A binder for this site on RimI, the ribosomal protein S18 acetylase from Actinomycetes, has to satisfy mixed chemistry. Greasy and aromatic side chains, which favor burial, lie among charged and polar groups that need partners once water is displaced. All structures and binding outcomes here come from a predictive model, not from measurement.

Target sequence: MPAEHDPRLVTLRPVTLDDAEAYVRCHVDCLTETYAAIMPPAFAEQHRQAIPDTVAQTRAAWAAADEQPEPRTHAWLARDPDGEVVGVVRSGPGTQDWERALGAPPTDVGWQLHHLYTRARTHGTGLGRRLLDAAVGDHATYLWILDGNPRADRFYRRHGFAPDGGTLTCGPSWFHRPMYRLVRPPAR

Starting binder, 63 residues: MDEILSYNLFEIQNSEEYNAERKVDKKTGQIYYLIRKADGSGEDEVYVLKIYDEFYVLEKRKK

Co-folded model of the target and the binder:
């Protein structure tokens, strides 16, 4: 067990099957908080309505990964001292099927940050950096960022990511909004 | 090009013009929806709404 924590401290752990609902709910809460100013209310509502299906798919994906000696996808969560999930991150191989379906331009960067979100009340505490490091380590990594999200853009640029010119248009669940790709090359 | 391909998810979910039939892929467990005109009109055209976590993708499928 780690030493006692300051009440403001959070602990990071790899996910287990029992974490699936809390992980998904945190992810959806973060989508709501992050995009409230630039997406219509229906955006958040659709994700809330999808929680049961998303939990089921997440649990199935994690169970399948547990059957593998070397899982390809890594997910972590952060819990505050009260046990609440306040951050989620997932990474793994790119290019994912949804990227191909939307016509994403090719990249030779094989590792992708799939998502990284932290609850708004934890911003400014370094939690995002801790989750990023846990998920991507030394991998050369790419990610997609929604246009109009300057907080995320500044965060990733501070951590060595830069645009590579790749863009795509999302599908219906992201209201056909544009995204652009950021890449962090391997250590020199 | 078919107008539904430009719909956002709220419009798809609340459309009276289309019915959505929920499916689960037997091999992968992926949930998707088959979408057809509710009144059976038009050509035998089917749309597929695939769910990749928060990234839904709508495609026209031909039989």
């Amino acid at each position: 067990m780690p030493a006692e924590h300051d009440p403001r401290l959070v602990t990071l752990r790899p996910v287990t099957l029992d974490d699936a609902e809390a992980y998904v709910r945190c992810h959806v809460d973060c989508l709501t908080e992050t995009y409230a100013a630039i997406m219509p209310p229906a955006f958040a509502e659709q994700h809330r309505q999808a929680i049961p299906d998303t939990v089921a798919q997440t649990r199935a994906a994690w169970a399948a990964a547990d059957e593998q000696p070397e899982p390809r996808t890594h997910a972590w969560l952060a819990r505050d001292p009260d046990g609440e999930v306040v951050g989620v991150v997932r990474s793994g191989p790119g290019t994912q099927d949804w990227e191909r379906a939307l016509g994403a331009p090719p990249t030779d960067v094989g590792w992708q940050l799939h998502h990284l979100y932290t609850r708004a009340r934890t911003h400014g505490t370094g939690l995002g950096r801790r989750l990023l490091d846990a998920a991507v380590g030394d991998h050369a990594t790419y990610l997609w960022i929604l246009d109009g999200n300057p907080r995320a853009d500044r965060f990733y640029r501070r951590h060595g990511f830069a645009p590579d010119g790749g863009t795509l248009t999302c599908g219906p669940s992201w209201f056909h909004r544009p995204m652009y790709r950021l890449v962090r090359p391997p250590a020199r | 090009m078919d107008e539904i391909l430009s719909y956002n998810l709220f419009e798809i979910q609340n459309s009276e013009e289309y019915n959505a039939e929920r499916k689960v892929d037997k091999k992968t467990g992926q949930i998707y929806y088959l979408i057809r005109k509710a009144d059976g009109s038009g050509e035998d055209e089917v749309y597929v709404l695939k769910i990749y976590d928060e990234f839904y993708v709508l495609e026209k499928r031909k039989k």

The starting design meets the target mainly through its first helix, its fourth strand and nearby loops. It is the first reference, and each round is compared with the best design so far.

Round 1 changes L to G at position 5, R to D at 22, Y to H at 33 and F to H at 55. With these changes, affinity will probably fall sharply. The model cannot place the variant reliably. In the reference, binder R22 forms a salt bridge with target D53, and binder F55 rests against target W98, W174 and M179. Aspartate would face a like charge and histidine is more polar than phenylalanine, so either could be responsible.

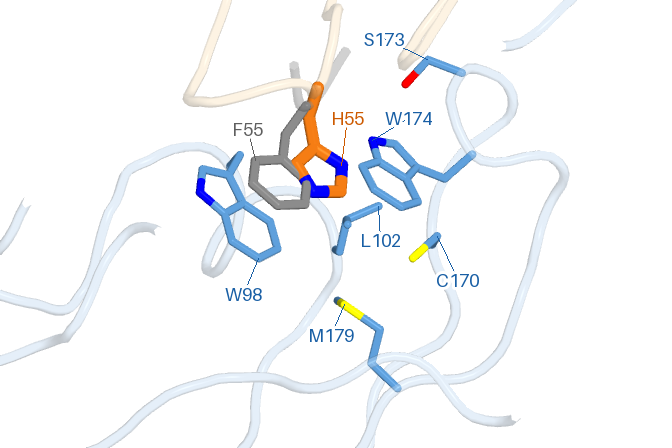
F to H at binder position 55 near target W98, W174 and M179, with the old side chain gray, the new one orange and target residues blue. The close-ups each come from a single predicted structure, whose polar contacts are dashed; the description keeps to bonds found in a majority of the models.

Round 2 changes L to V at position 9 and D to E at 53. The predicted outcome is a gain of affinity. In the first helix, binder V9 keeps leucine's contacts with target Q46, P172 and S173 and adds F175. Binder E53 preserves the salt bridge to target R90, while binder Y56 now packs against and hydrogen-bonds to target Q46. The smaller valine may let the surfaces settle together, though neither change is tested alone. Both carry forward into the new reference.

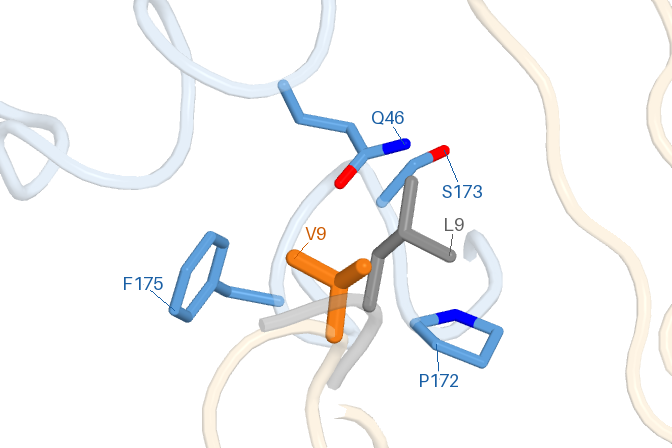
L to V at binder position 9, with target Q46, P172, S173 and F175.

Round 3 changes S to E at position 6 and Y to M at 56. Predicted binding seems far weaker than for the reference. No dependable pose emerges. Binder S6 holds target H176 through its backbone, which glutamate could also do. Methionine, however, lacks the ring and hydroxyl that binder Y56 presents to target Q46, making it the likelier cause.

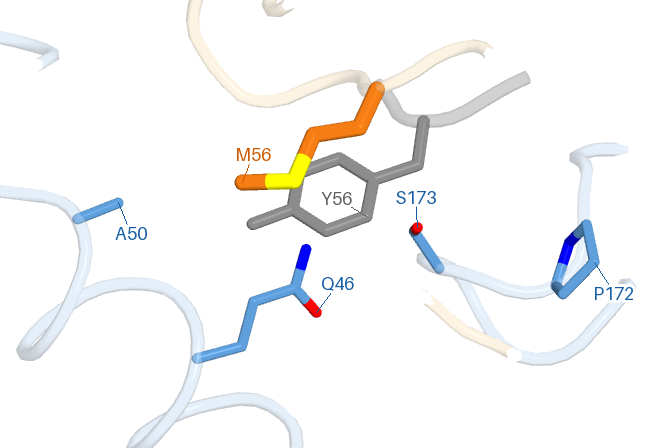
Y to M at binder position 56, with target Q46, A50, P172 and S173.

Round 4 changes S to K at position 6, V to A at 9, E to G at 53 and E to F at 54. According to the prediction, this variant binds better than the reference. Binder E54, in a loop, lay against target W174. F54 instead reaches target H27, V28, L31, H47 and T54, keeping the backbone hydrogen bonds to S173 and W174. Binder G53 gives up the salt bridge to target R90, A9 loses target F175, and K6 retains the backbone bond to target H176. Elsewhere, binder F10 gains target E45 and Q46, and the I51 backbone bonds to target Q57.

Burying a ring in this partly hydrophobic pocket plausibly outweighs the lost charge pair, perhaps helped by glycine's flexibility, but the contributions cannot be separated. All four changes enter the reference.

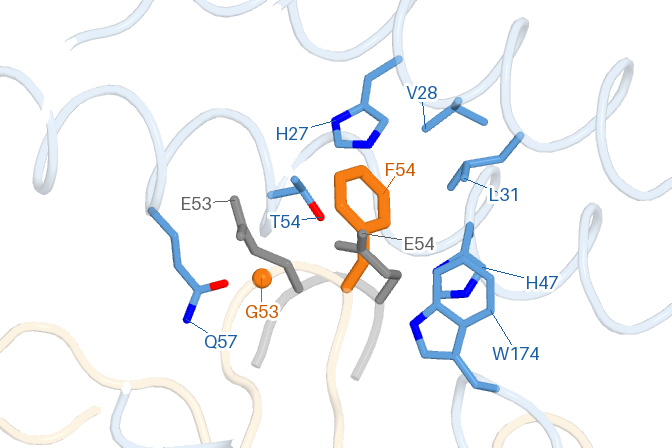
E to F at binder position 54 and E to G at 53, with target H27, V28, L31, H47, T54 and Q57.

Round 5 changes K to E at position 6, Y to R at 7, A to L at 9 and F to E at 54. Predicted affinity is severely compromised. The binder's placement becomes uncertain. Returning glutamate to 54 removes the ring from target V28 and L31, and the changes at 6 and 7 may disturb the loop bonded to target H176. Both L9 and E54 were accommodated earlier, so their surroundings probably matter.

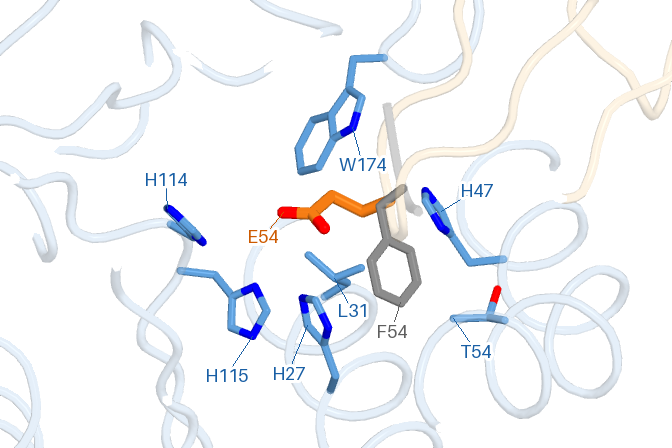
F to E at binder position 54, with target H27, L31, H47, T54 and W174.

Round 6 changes S to D at position 15 and Y to M at 56. Affinity is expected to drop steeply. The model settles on no pose. Binder S15 has no lasting contact with the target, so suspicion falls again on removing Y56 from target Q46 and S173.

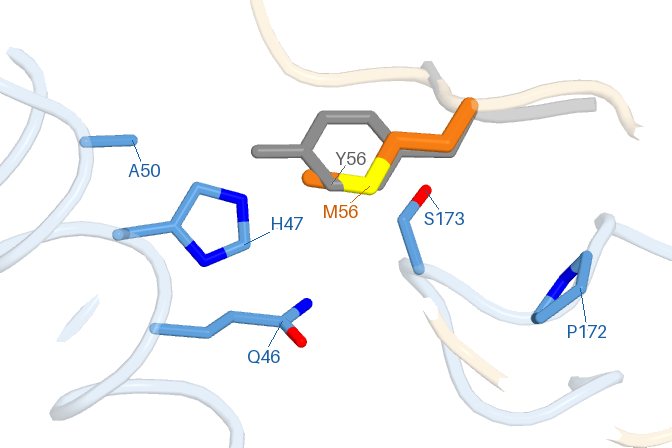
Y to M at binder position 56, with target Q46, H47, P172 and S173.

Round 7 changes L to Q at position 5, N to T at 8, F to M at 10 and F to Y at 55. The predicted result is a large loss of affinity. The new contacts cannot be read reliably. In the reference, binder N8 lies on target F175, and binder F10 covers target A42, E45 and Q46. Methionine gives up that flat surface, while tyrosine at 55 may push a hydroxyl among the target's tryptophans.

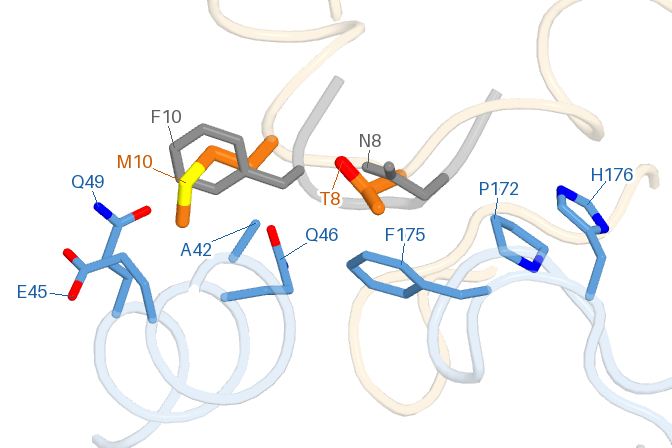
F to M at binder position 10 and N to T at 8, overlaid on the earlier pose, with target A42, E45, Q46 and F175.

Round 8 changes N to I at position 8, I to R at 31, Y to K at 33 and F to K at 54. Modelled binding appears much weaker than the reference's. No trustworthy complex results. Binder I31 had packed against target D53 and Q57, with Y33 just grazing that aspartate. New positive charges might suit it, but lysine at 54 would be costly to bury beside target V28 and L31.

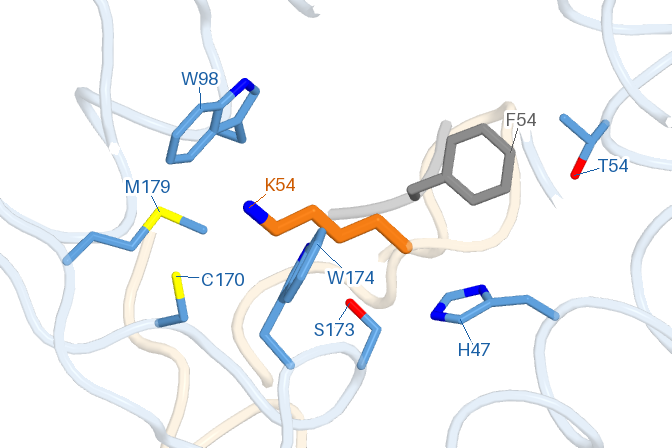
F to K at binder position 54, overlaid on the earlier pose, with target H47, T54, W98 and W174.

Round 9 changes L to I at position 5 and F to N at 54. The prediction has this variant binding far worse than the reference. Its position on the target is unresolved. Binder L5 only brushes target H176, and isoleucine is a conservative replacement. Asparagine is probably too small and polar to replace F54, suggesting that avoiding charge there is not enough.

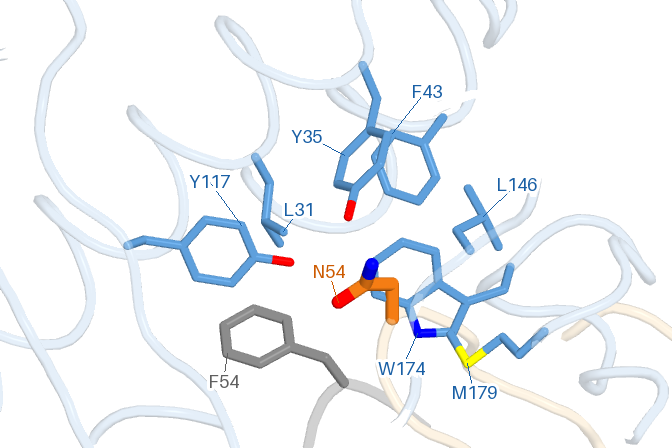
F to N at binder position 54, overlaid on the earlier pose, with target L31, Y35, F43 and W174.

Round 10 changes I to E at position 31 and Y to W at 52. Computed affinity is greatly reduced. The pose is uncertain. Glutamate at 31, in the second strand, would bring a negative charge toward target D53. Tryptophan may also be too bulky where binder Y52 fits against target D97 and W98.

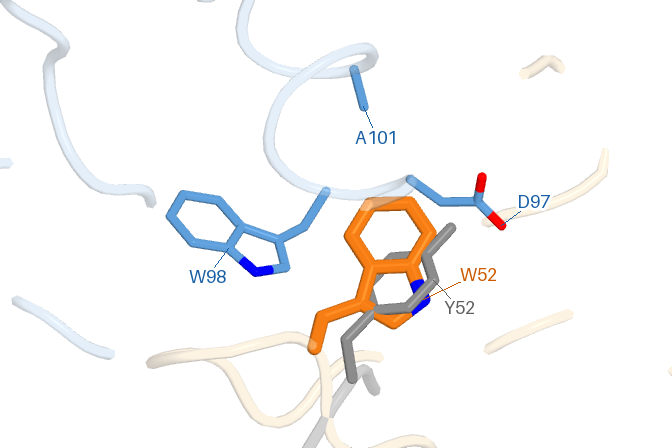
Y to W at binder position 52, with target D97, W98 and A101.

Round 11 changes Q to Y at position 30 and G to S at 53. Predicted affinity falls a long way. The model finds no convincing arrangement. Binder Q30 and G53 only skim target Q57, so contacts do not explain this. The loop carrying F54 might need glycine's freedom, although it accepted larger residues alongside E54.

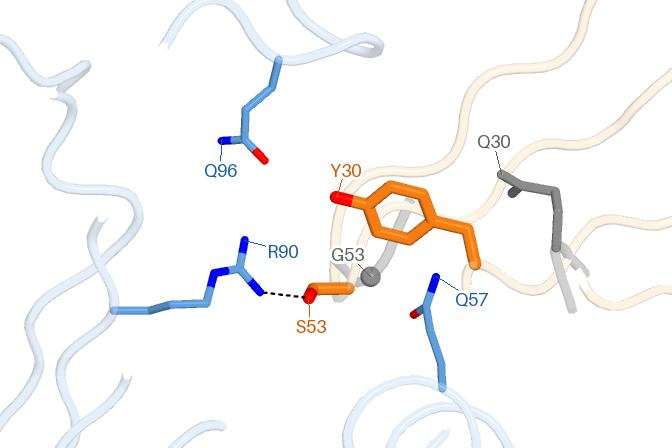
G to S at binder position 53 and Q to Y at 30, with target Q57, R90 and Q96.

Round 12 changes F to I at position 55 and Y to R at 56. The predicted outcome is a heavy loss of affinity. Placement is again unreliable. Both rings leave the start of the fourth strand. Isoleucine may cover target W98, W174 and M179 poorly, and flexible, charged arginine may not reproduce tyrosine's fit against target Q46.

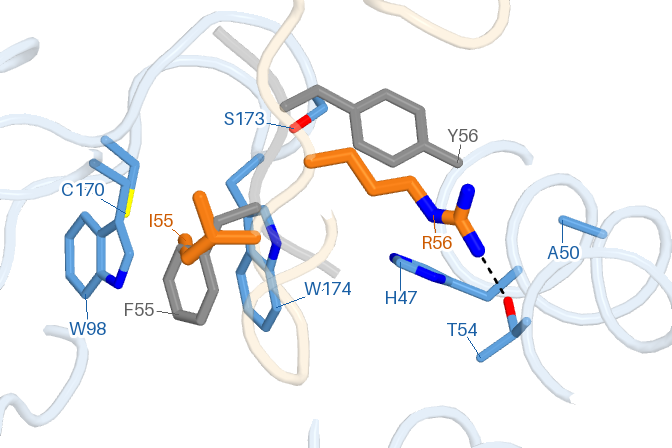
Y to R at binder position 56 and F to I at 55, with target H47, W98, S173 and W174.

Round 13 changes I to L at position 12, Q to P at 30, F to V at 55 and E to R at 59. Binding seems far weaker than for the reference in the model. No clear pose forms. Valine probably underfills the space F55 occupied. However, proline could distort the second strand, and leucine could alter binder I12's fit on target P172. Binder E59 had only grazed target A101.

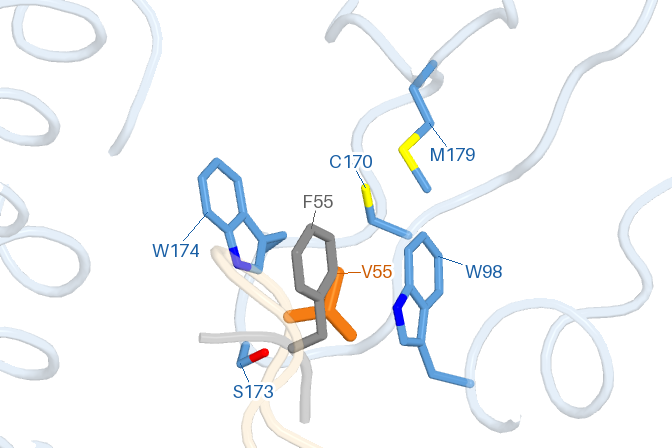
F to V at binder position 55, with target W98, W174 and M179.

Round 14 changes F to S at position 10 and I to N at 51. According to the prediction, this variant binds much worse than the reference. The complex is poorly defined. Serine cannot span target A42, E45 and Q46 as binder F10 does. Binder I51 bonds to target Q57 through its backbone, so asparagine might act indirectly, by unsettling the third strand.

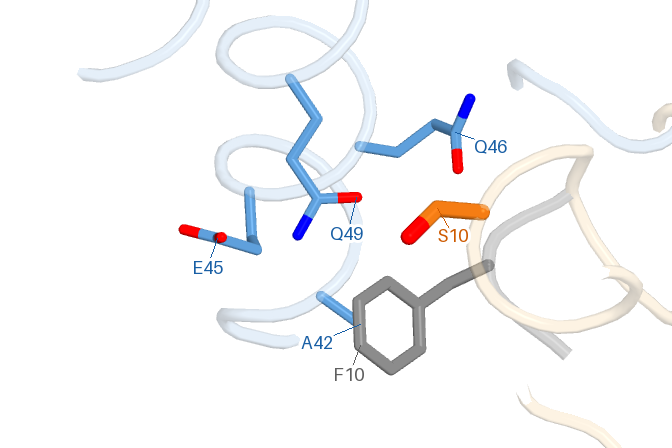
F to S at binder position 10, overlaid on the earlier pose, with target A42, E45, Q46 and Q49.

Round 15 changes N to D at position 14 and Y to R at 56. Predicted affinity is strongly compromised. The model cannot locate the binder with confidence. Binder N14 makes only slight contact with target Q49, so losing Y56 from target Q46 is the more plausible cause.

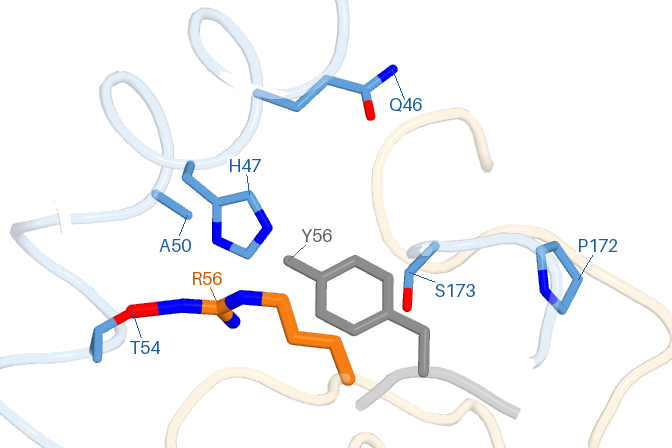
Y to R at binder position 56, with target Q46, H47, P172 and S173.

The best design overall comes from round 4. It carries K6, A9, G53 and F54, has a confidently modelled interface, and is predicted to bind better than the start.

Final sequence: MDEILKYNAFEIQNSEEYNAERKVDKKTGQIYYLIRKADGSGEDEVYVLKIYGFFYVLEKRKK

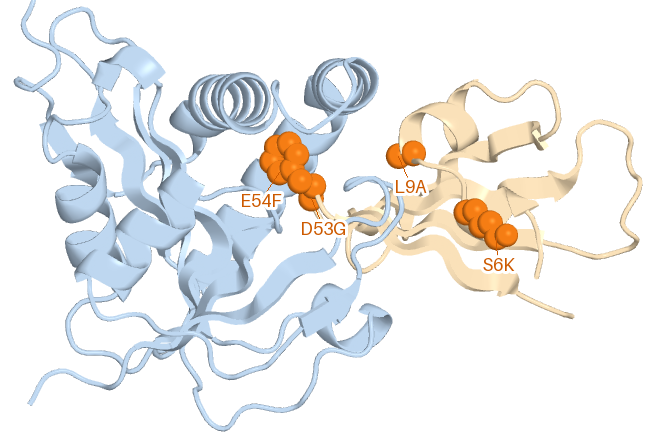
The final complex, with the target pale blue, the binder pale orange and side chains that differ from the start as orange spheres.

For this target, the predictions favor a run of aromatic binder residues: F54 against target H27, V28, L31 and H47, F55 against target W98, W174 and M179, and Y56 hydrogen-bonded to target Q46. Binder F10 and Y52 add flanking rings, and position 9 suits a small nonpolar residue beside target P172. Near target D53, the favored designs keep R22 and I31. Backbone hydrogen bonds from binder positions 6, 7, 9, 54 and 56 secure the target loop from P172 to H176, while the salt bridge to target R90 appears dispensable.

The predictions argue against polar or charged replacements for F54, acids facing target D53, replacing the rings at 10, 55 or 56, and giving up G53 beside F54. Because every round combines changes, each of these preferences remains an inference.